# Fitting a helical minibinder to a DUF4143 domain-containing protein

This site on a bacterial DUF4143 domain-containing protein mixes two kinds of chemistry. Aromatic and aliphatic side chains line its strands and loops, while acidic residues and arginines sit nearby. A binder has to cover the greasy surface without burying charges or backbone groups that then lack a partner.

Target sequence: MLIQSLEVSGSDIVADNPYFQRSTTRKHGCQIDYLVQTKGWNLFVCEFKFNRRMIGIEIISEMTEKLKNFSAPKGFAKIPILFHLGEVSSGVHDANYFYKIIDIGDYLEDTVNHKN

Starting binder, 63 residues in three helices: SEDLFDERKKKAIKAYELYLKNGGKVKSEKQRISAVIGFLLIGDSDPEMKKEMKPVIKKIILQ

This is the structural model for those sequences.
């Protein structure tokens, strides 16, 4: 499944689900497309982007704000993951911000040398 | 390129439509993932639908 692209053993996955955090007077809310908790106090915060146009460095600011607002349990690392269908700029790759940048188009059925 | 994106989008949406037509039956893991991508693409274009994607994401990613 798509989780396999995180290169985490299935036995290390504690929980995985979409996540919603309601805003309060003290905290901004957030919505996380998919959240994967693993052994070792890690939370993989997955963002899915279907931009037709190339994704630029603004995605880093967007994710940074999301991680700031996300109220993770004490002691957990928040690890940013980007899943994309369109193109991602070299500036995003070169920033080394995302732990993994995953092209979900590689999972489409049509993966051999057929015209597609 | 944007042409490749358009091809991928069309393919994924068709896979989702076929998934629905076949009552959720698929022949391969790639067909299942293609249908998931198609569903996510449809939900991405509709903010109301995006809020309701949680059950489908869990069903497909967890299987």
């Amino acid at each position: 499944m798509l989780i396999q692209s995180l290169e985490v053993s299935g036995s290390d996955i504690v929980a995985d689900n979409p996540y919603f955090q309601r805003s309060t007077t003290r905290k901004h809310g957030c919505q996380i497309d998919y959240l994967v908790q693993t052994k070792g106090w890690n939370l993989f915060v997955c963002e899915f982007k279907f931009n037709r146009r190339m994704i630029g460095i603004e995605i880093i600011s967007e994710m940074t704000e999301k991680l700031k607002n996300f109220s993770a349990p004490k002691g957990f690392a928040k690890i940013p993951i980007l899943f994309h269908l369109g193109e991602v700029s070299s500036g995003v790759h070169d920033a080394n911000y995302f732990y993994k940048i995953i092209d979900i188009g590689d999972y489409l059925e049509d993966t051999v040398n057929h015209k597609n | 390129s944007e042409d490749l994106f358009d091809e991928r989008k069309k393919k994924a949406i068709k896979a989702y439509e076929l998934y629905l037509k076949n009552g959720g039956k698929v022949k391969s893991e790639k067909q299942r993932i293609s249908a998931v991508i198609g569903f996510l693409l449809i939900g991405d274009s509709d903010p109301e639908m995006k809020k309701e994607m949680k059950p489908v994401i869990k069903k497909i990613i967890l299987q």

All structures and binding effects described here are computed predictions, not measurements. Each candidate is made from the best design so far and compared with it. Residues belong to the binder unless marked as the target's.

## 1. S1A+F5M+L40Q+L41I

S1 grazes target E87, and F5 in helix 1 lies against target F50, N51, R52, L85 and G86. In helix 2, L40 and L41 both meet target F50, with L41 also reaching target L85. This candidate is predicted to bind more weakly. It yields no reliable pose, though disturbing three hydrophobic contacts around target F50 is a plausible cause.

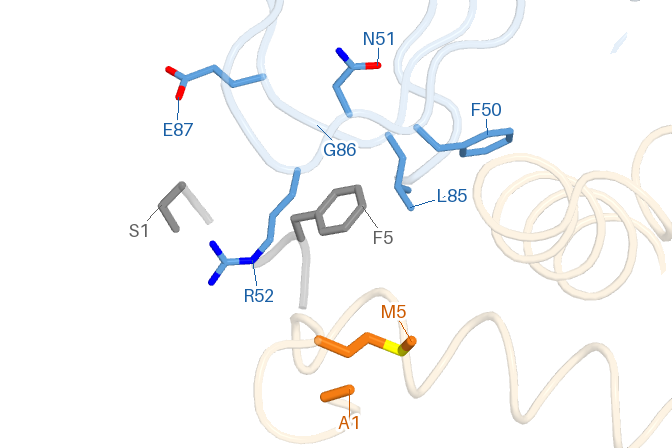
F5M and S1A laid onto the earlier pose near target F50, R52, L85 and E87, with old side chains gray, new ones orange and target residues blue. In every panel, a dashed line is a polar contact in that particular model; the text counts only contacts that most of the models share.

## 2. S34D

S34 in helix 2 hydrogen-bonds to the backbone of target E109. With aspartate here, predicted binding is much weaker, and the binder cannot be placed with confidence. Aspartate lacks serine's hydroxyl donor and brings negative charge to an acidic loop, so it probably trades a hydrogen bond for repulsion.

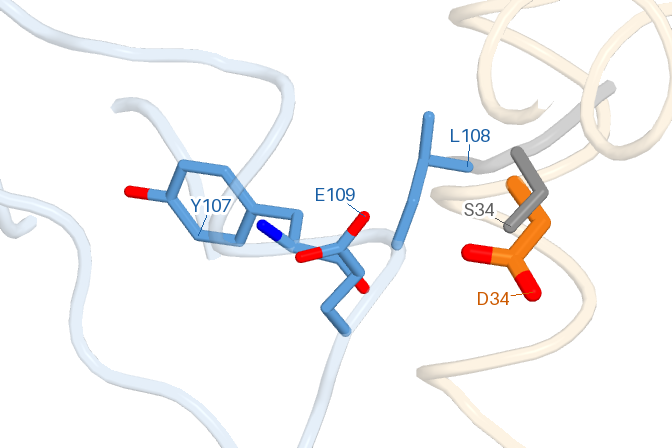
S34D beside target Y107, L108 and E109.

## 3. E2S+E7K+L18E+Q31L

E2 forms salt bridges with target R52 and R53, E7 brushes target N116, L18 has no stable contact, and Q31 rests on target E109. The combination is predicted to bind more weakly. E18 and L31 now reach target T111, but S2 only skims target R52. The lost salt bridges may outweigh the added packing, although no swap is tested separately.

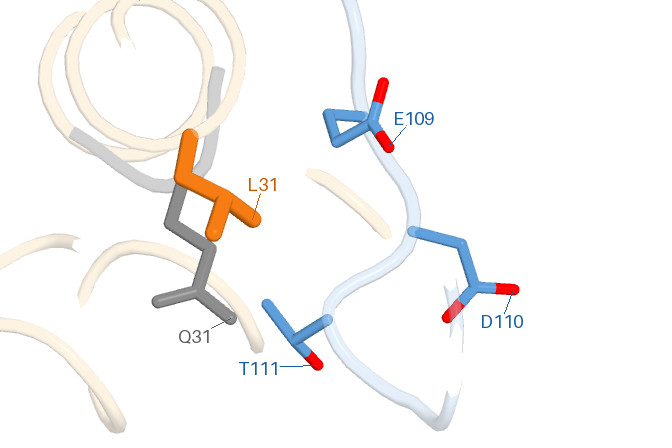
Q31L with target E109, D110 and T111.

## 4. E2P+E7D+I37V+K58E

E2 again starts paired with the target arginines, and E7 near target N116. I37 sits on target I104 and L108, and K58 on target P18. Predicted binding is about the same, so the starting design stays. V37 keeps both partners and adds target F50, E58 still meets target P18, and P2 hardly reaches target R52. The E2 salt bridges therefore seem dispensable, at least alongside these swaps.

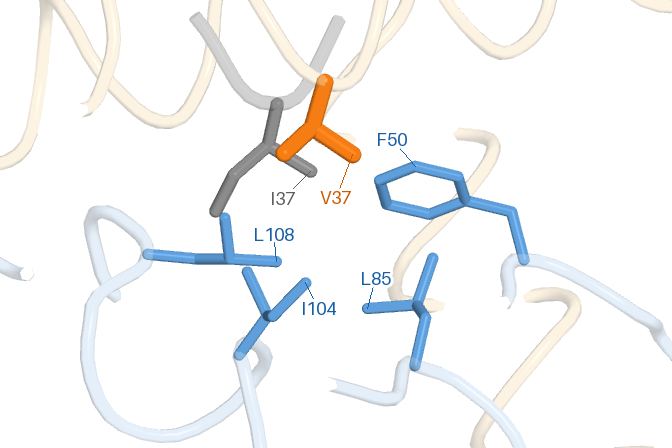
I37V among target F50, L85, I104 and L108.

## 5. L62F

L62, at the end of helix 3, leans on target D16. The phenylalanine version is predicted to bind more weakly. F62 meets target L85 in a shifted pose, and the salt bridge from K11 to target D110 is among the contacts lost. The larger ring may favor another hydrophobic patch at the expense of the overall fit.

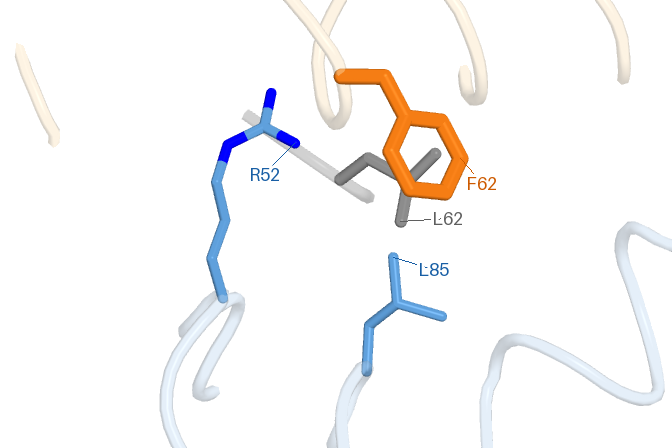
L62F near target R52 and L85, with the old binder laid onto the new pose.

## 6. F5M

This swap isolates F5, whose ring spans the target loops carrying F50 and L85. Modelled binding weakens. The binder adopts a different pose in which M5 has no lasting contact. Hydrophobicity alone appears insufficient here, perhaps because a flexible chain cannot reproduce the broad, flat face of a ring.

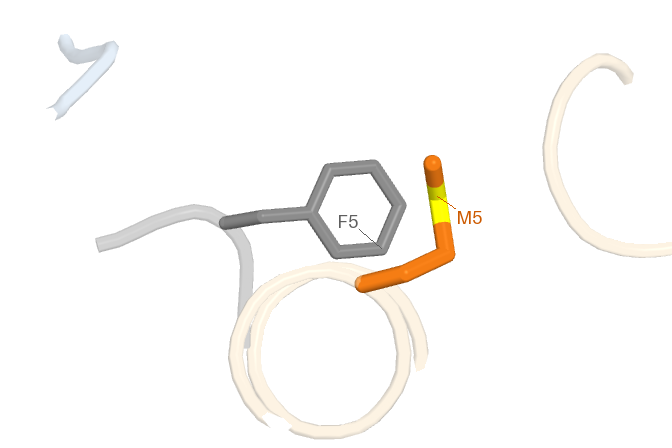
F5M with the old binder laid onto the new pose and no target residue close enough to draw.

## 7. K50T

K50 in helix 3 has no consistent partner on the target. Threonine leaves predicted binding essentially unchanged and is not kept. T50 finds no partner either, and K58 loses its contact with target P18 at no apparent cost.

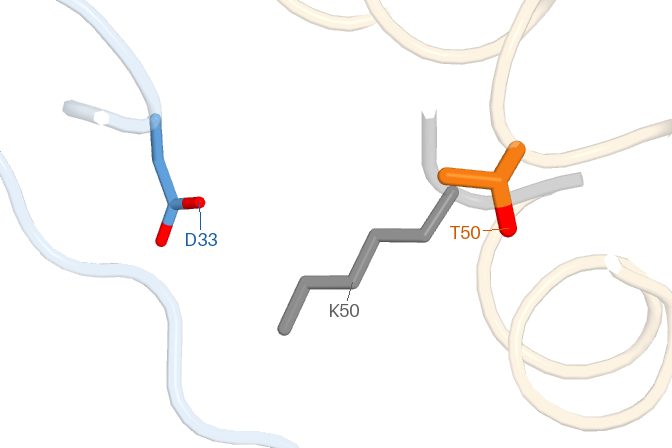
K50T near target D33.

## 8. R8N

R8 in helix 1 forms a salt bridge with target D103, hydrogen-bonds to the backbone of target L85, and lies along target L85, G105 and L108. The candidate is predicted to bind more weakly. It docks differently, with N8 hydrogen-bonding to the backbone of target P18. Short, neutral asparagine probably cannot replace arginine's combination of reach, packing and charge.

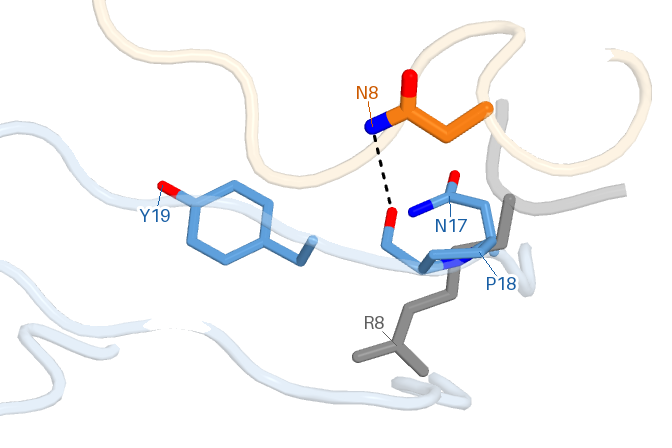
R8N near target N17, P18 and Y19, with the old binder laid onto the new pose.

## 9. E29W

E29, early in helix 2, touches target M1. Tryptophan makes the computed binding weaker. W29 does settle against target Y107, so the contacts offer no clear explanation. A new aromatic contact does not guarantee a better design.

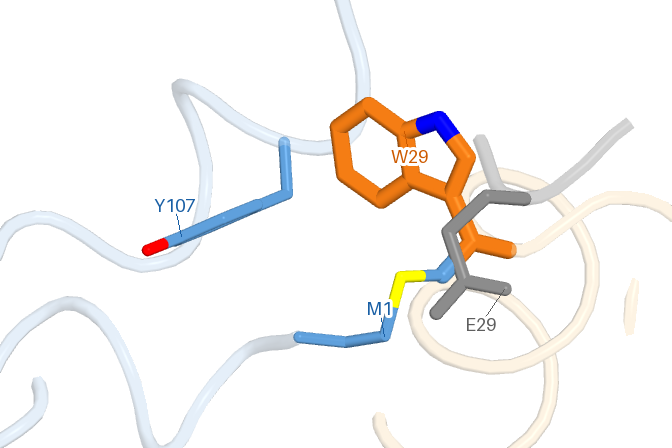
E29W with target M1 and Y107.

## 10. F5R+K9L+L41V+K54M

F5 and L41 share target F50 and L85, K9 has no regular contact, and K54 rests on target P18. This set is predicted to bind far more weakly, and no dependable pose emerges. One suspect is R5, which replaces a ring with positive charge beside target R52, but the shorter V41 or the other swaps could contribute.

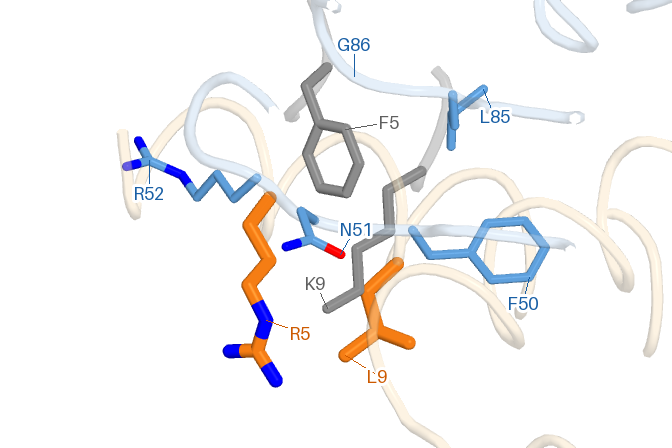
F5R and K9L laid onto the earlier pose, with target F50, N51, R52, L85 and G86.

## 11. D6Y

D6 in helix 1 makes a salt bridge with target R52. Predicted binding falls sharply with tyrosine, leaving the pose uncertain. The charge pair seems important, possibly because it also positions the arginine that F5 lies against. A bulky neutral ring cannot supply that pairing.

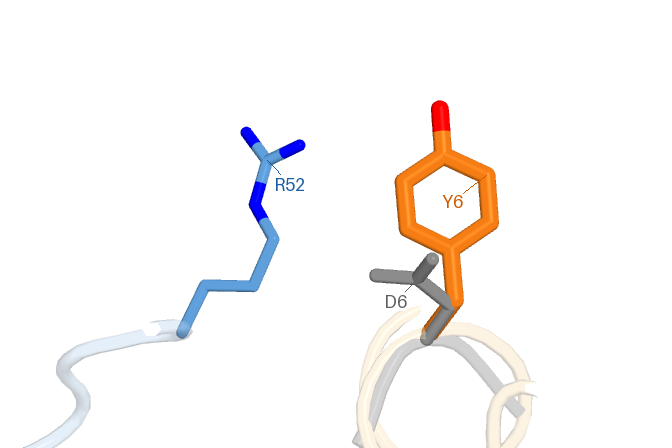
D6Y beside target R52.

## 12. Q31E

Q31 lies against target E109. The glutamate version is expected to bind about as tightly and is not carried forward. E31 no longer holds a contact, perhaps turning away from the like charge, which suggests that the original contact contributes little.

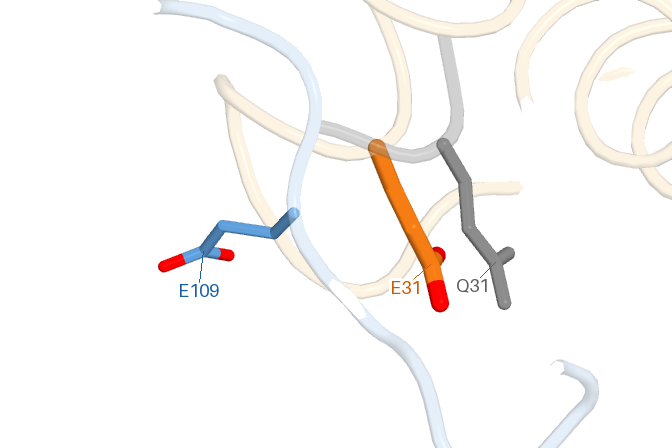
Q31E beside target E109.

## 13. E2K+F5Y+K11L+K30E

E2 pairs with target R52 and R53, F5 spans target F50 and L85, K11 pairs with target D110, and K30 touches target E109. The result is predicted to bind much more weakly, with no trustworthy pose. Electrostatics is a likely reason: K2 and E30 would each face like charges, and L11 cannot form a salt bridge. The effect of Y5 cannot be separated from these.

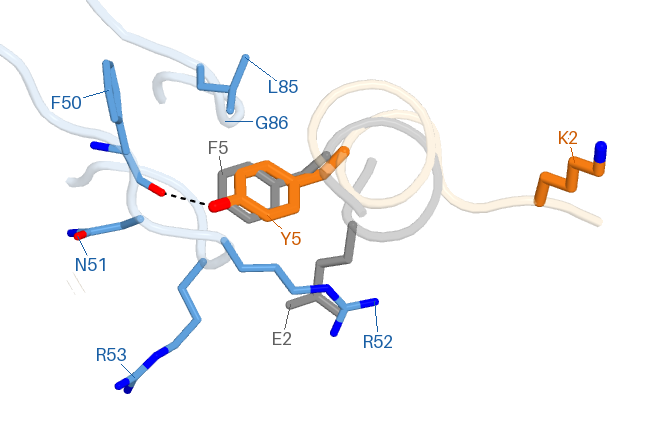
F5Y and E2K near target F50, R52, R53 and L85.

## 14. I60L

I60 in helix 3 makes no persistent target contact. With leucine, the binder is predicted to bind more tightly, and it becomes the best design so far.

L60 has no persistent contact either, and the differences appear elsewhere. K30 gains target L108 as I37 loses it, P55 replaces K54 and K58 on target P18, and K58 reaches target D33. Leucine suits a helix better than beta-branched isoleucine and may help helix 3 settle, but the contacts alone do not explain the gain.

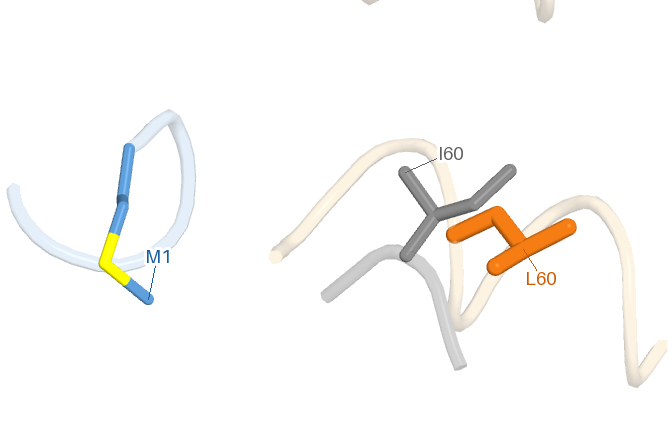
I60L with target M1.

## 15. F5Y+E7K+L40M+I42T

In the design carrying L60, F5 still occupies its site between the target loops and L40 touches target F50. E7 and I42 have no stable contacts. This candidate is predicted to bind far more tightly, and all four swaps are carried forward.

Y5 keeps the ring's packing and adds a hydrogen bond to the backbone of target F50. M40 reaches target F48 as well as F50. The pose shifts, bringing M53 onto target Y34 and I37 back onto target L108. R8 gains a salt bridge with target D106 while losing its hydrogen bond to target L85.

Tyrosine's hydroxyl and methionine's longer reach are plausible contributors, though neither is isolated. F5Y also appears in candidate 13, which shows how little a group's outcome can say about one member.

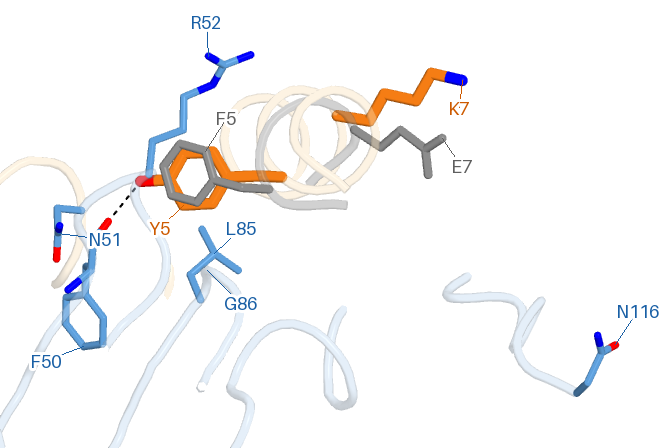
F5Y and E7K with target F50, R52, L85 and N116.

## 16. L20K

L20 in helix 1 does not steadily touch the target. Lysine here gives much weaker predicted binding. K20 makes no contact, yet the pose moves: M53 leaves target Y34, and I57 leaves target F48 and F83. A new salt bridge from K58 to target D16 evidently does not compensate. L20 may support the binder's own fold, and with it the placement of helix 3.

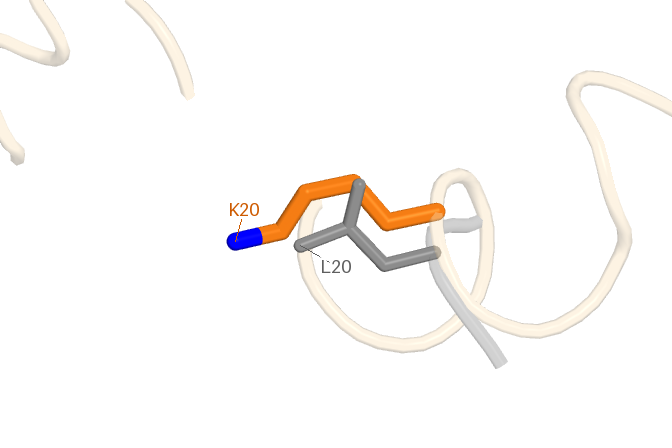
L20K with the old binder laid onto the new pose and no target residue within drawing range.

## 17. R8M+Q31H+K54E+L60F

In the best design so far, R8 pairs with target D103 and D106, Q31 touches target E109, and K54 touches target V14. L60 now nestles against target F83, I102 and Y107. The candidate is predicted to bind far more weakly.

M8 retains packing with target L85 and L108 but forms neither salt bridge, while H31 and E54 make little or no contact. In the shifted pose, F60 lies on target L2 and F48, and Y5 loses its hydrogen bond. Lost charge pairing and an oversized residue at position 60 are both reasonable suspects.

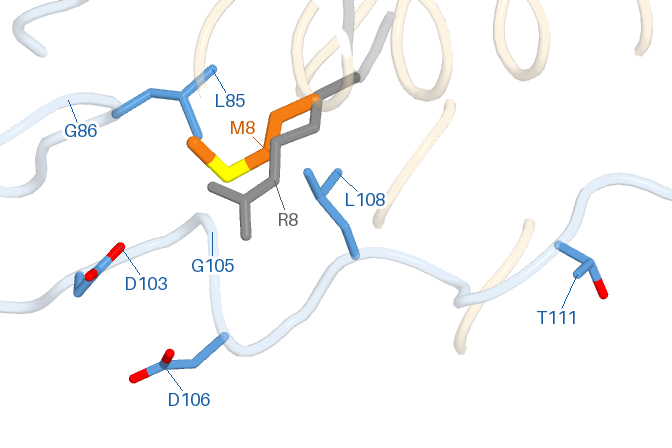
R8M among target L85, D103, D106 and L108.

## 18. V26F

V26 sits in the loop between helices 1 and 2, without a regular target partner. Modelled binding is much weaker after the swap. F26 gains no partner, the pose shifts, and I57 loses target F83, although K11 pairs with target D110. The contacts hardly account for so large a drop, but the ring may disturb how the helices fit together.

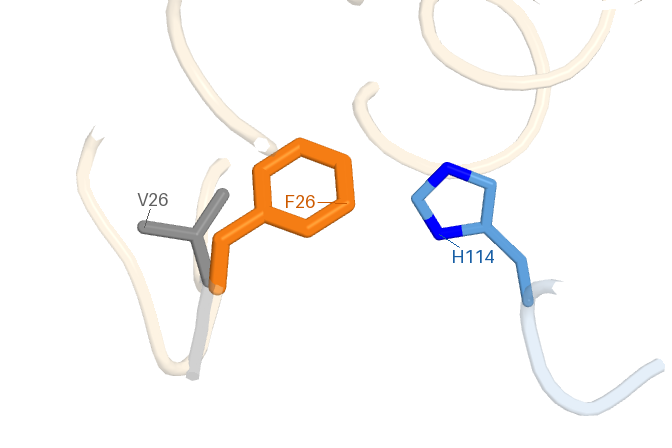
V26F near target H114.

## 19. I33S

I33 in helix 2 rests on target Y107. Serine is predicted to bind about equally well, so I33 stays. S33 only grazes that tyrosine, while L41 gains target I104 and both K50 and M53 reach target N17. These contacts may offset the loss, or I33 may simply add little.

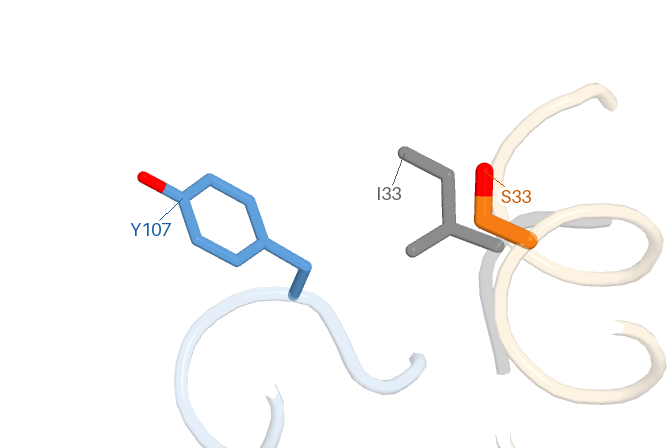
I33S beside target Y107.

## What this target wants from a binder

The best design overall is candidate 15, which carries F5Y+E7K+L40M+I42T+I60L and is predicted to bind far more tightly than the start.

Final sequence: SEDLYDKRKKKAIKAYELYLKNGGKVKSEKQRISAVIGFMLTGDSDPEMKKEMKPVIKKLILQ

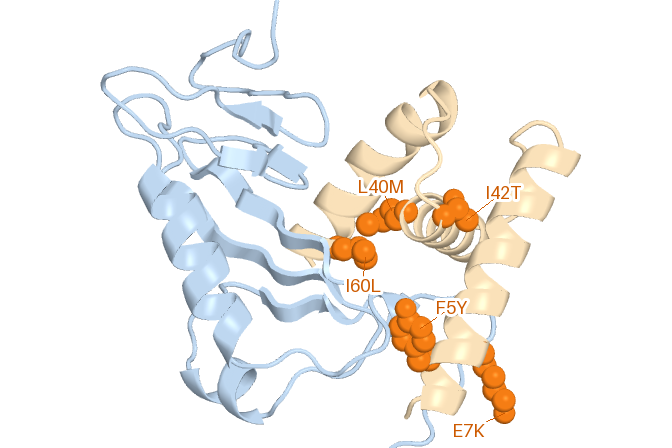
The final complex, with the target pale blue, the binder pale orange and the side chains changed from the start as orange spheres.

On helix 1, the predictions favor an aromatic ring at position 5, between target F50 and L85, where tyrosine can also hydrogen-bond to the backbone. Around it they favor complementary charges: aspartate at 6 for target R52, and arginine at 8 for target D103 and D106.

On helix 2, they favor a small, neutral hydrogen-bonding residue at 34, facing the backbone of target E109. In the final model, I37, M40 and L41 cover target F48, F50, L85, I104 and L108. Helix 3 extends that nonaromatic, hydrophobic face with M53, I57, L60 and I61 across the target strands around Y34 and F83, although most of these positions are not tested individually.

Positions 31, 33 and 50 tolerate the single swaps tried. The predictions argue against an acid at 34, methionine at 5, losing the charge at 6 or 8, and bulky rings at 26, 29 or 62. They also favor keeping L20 and V26, which seem to support the interface without being part of it.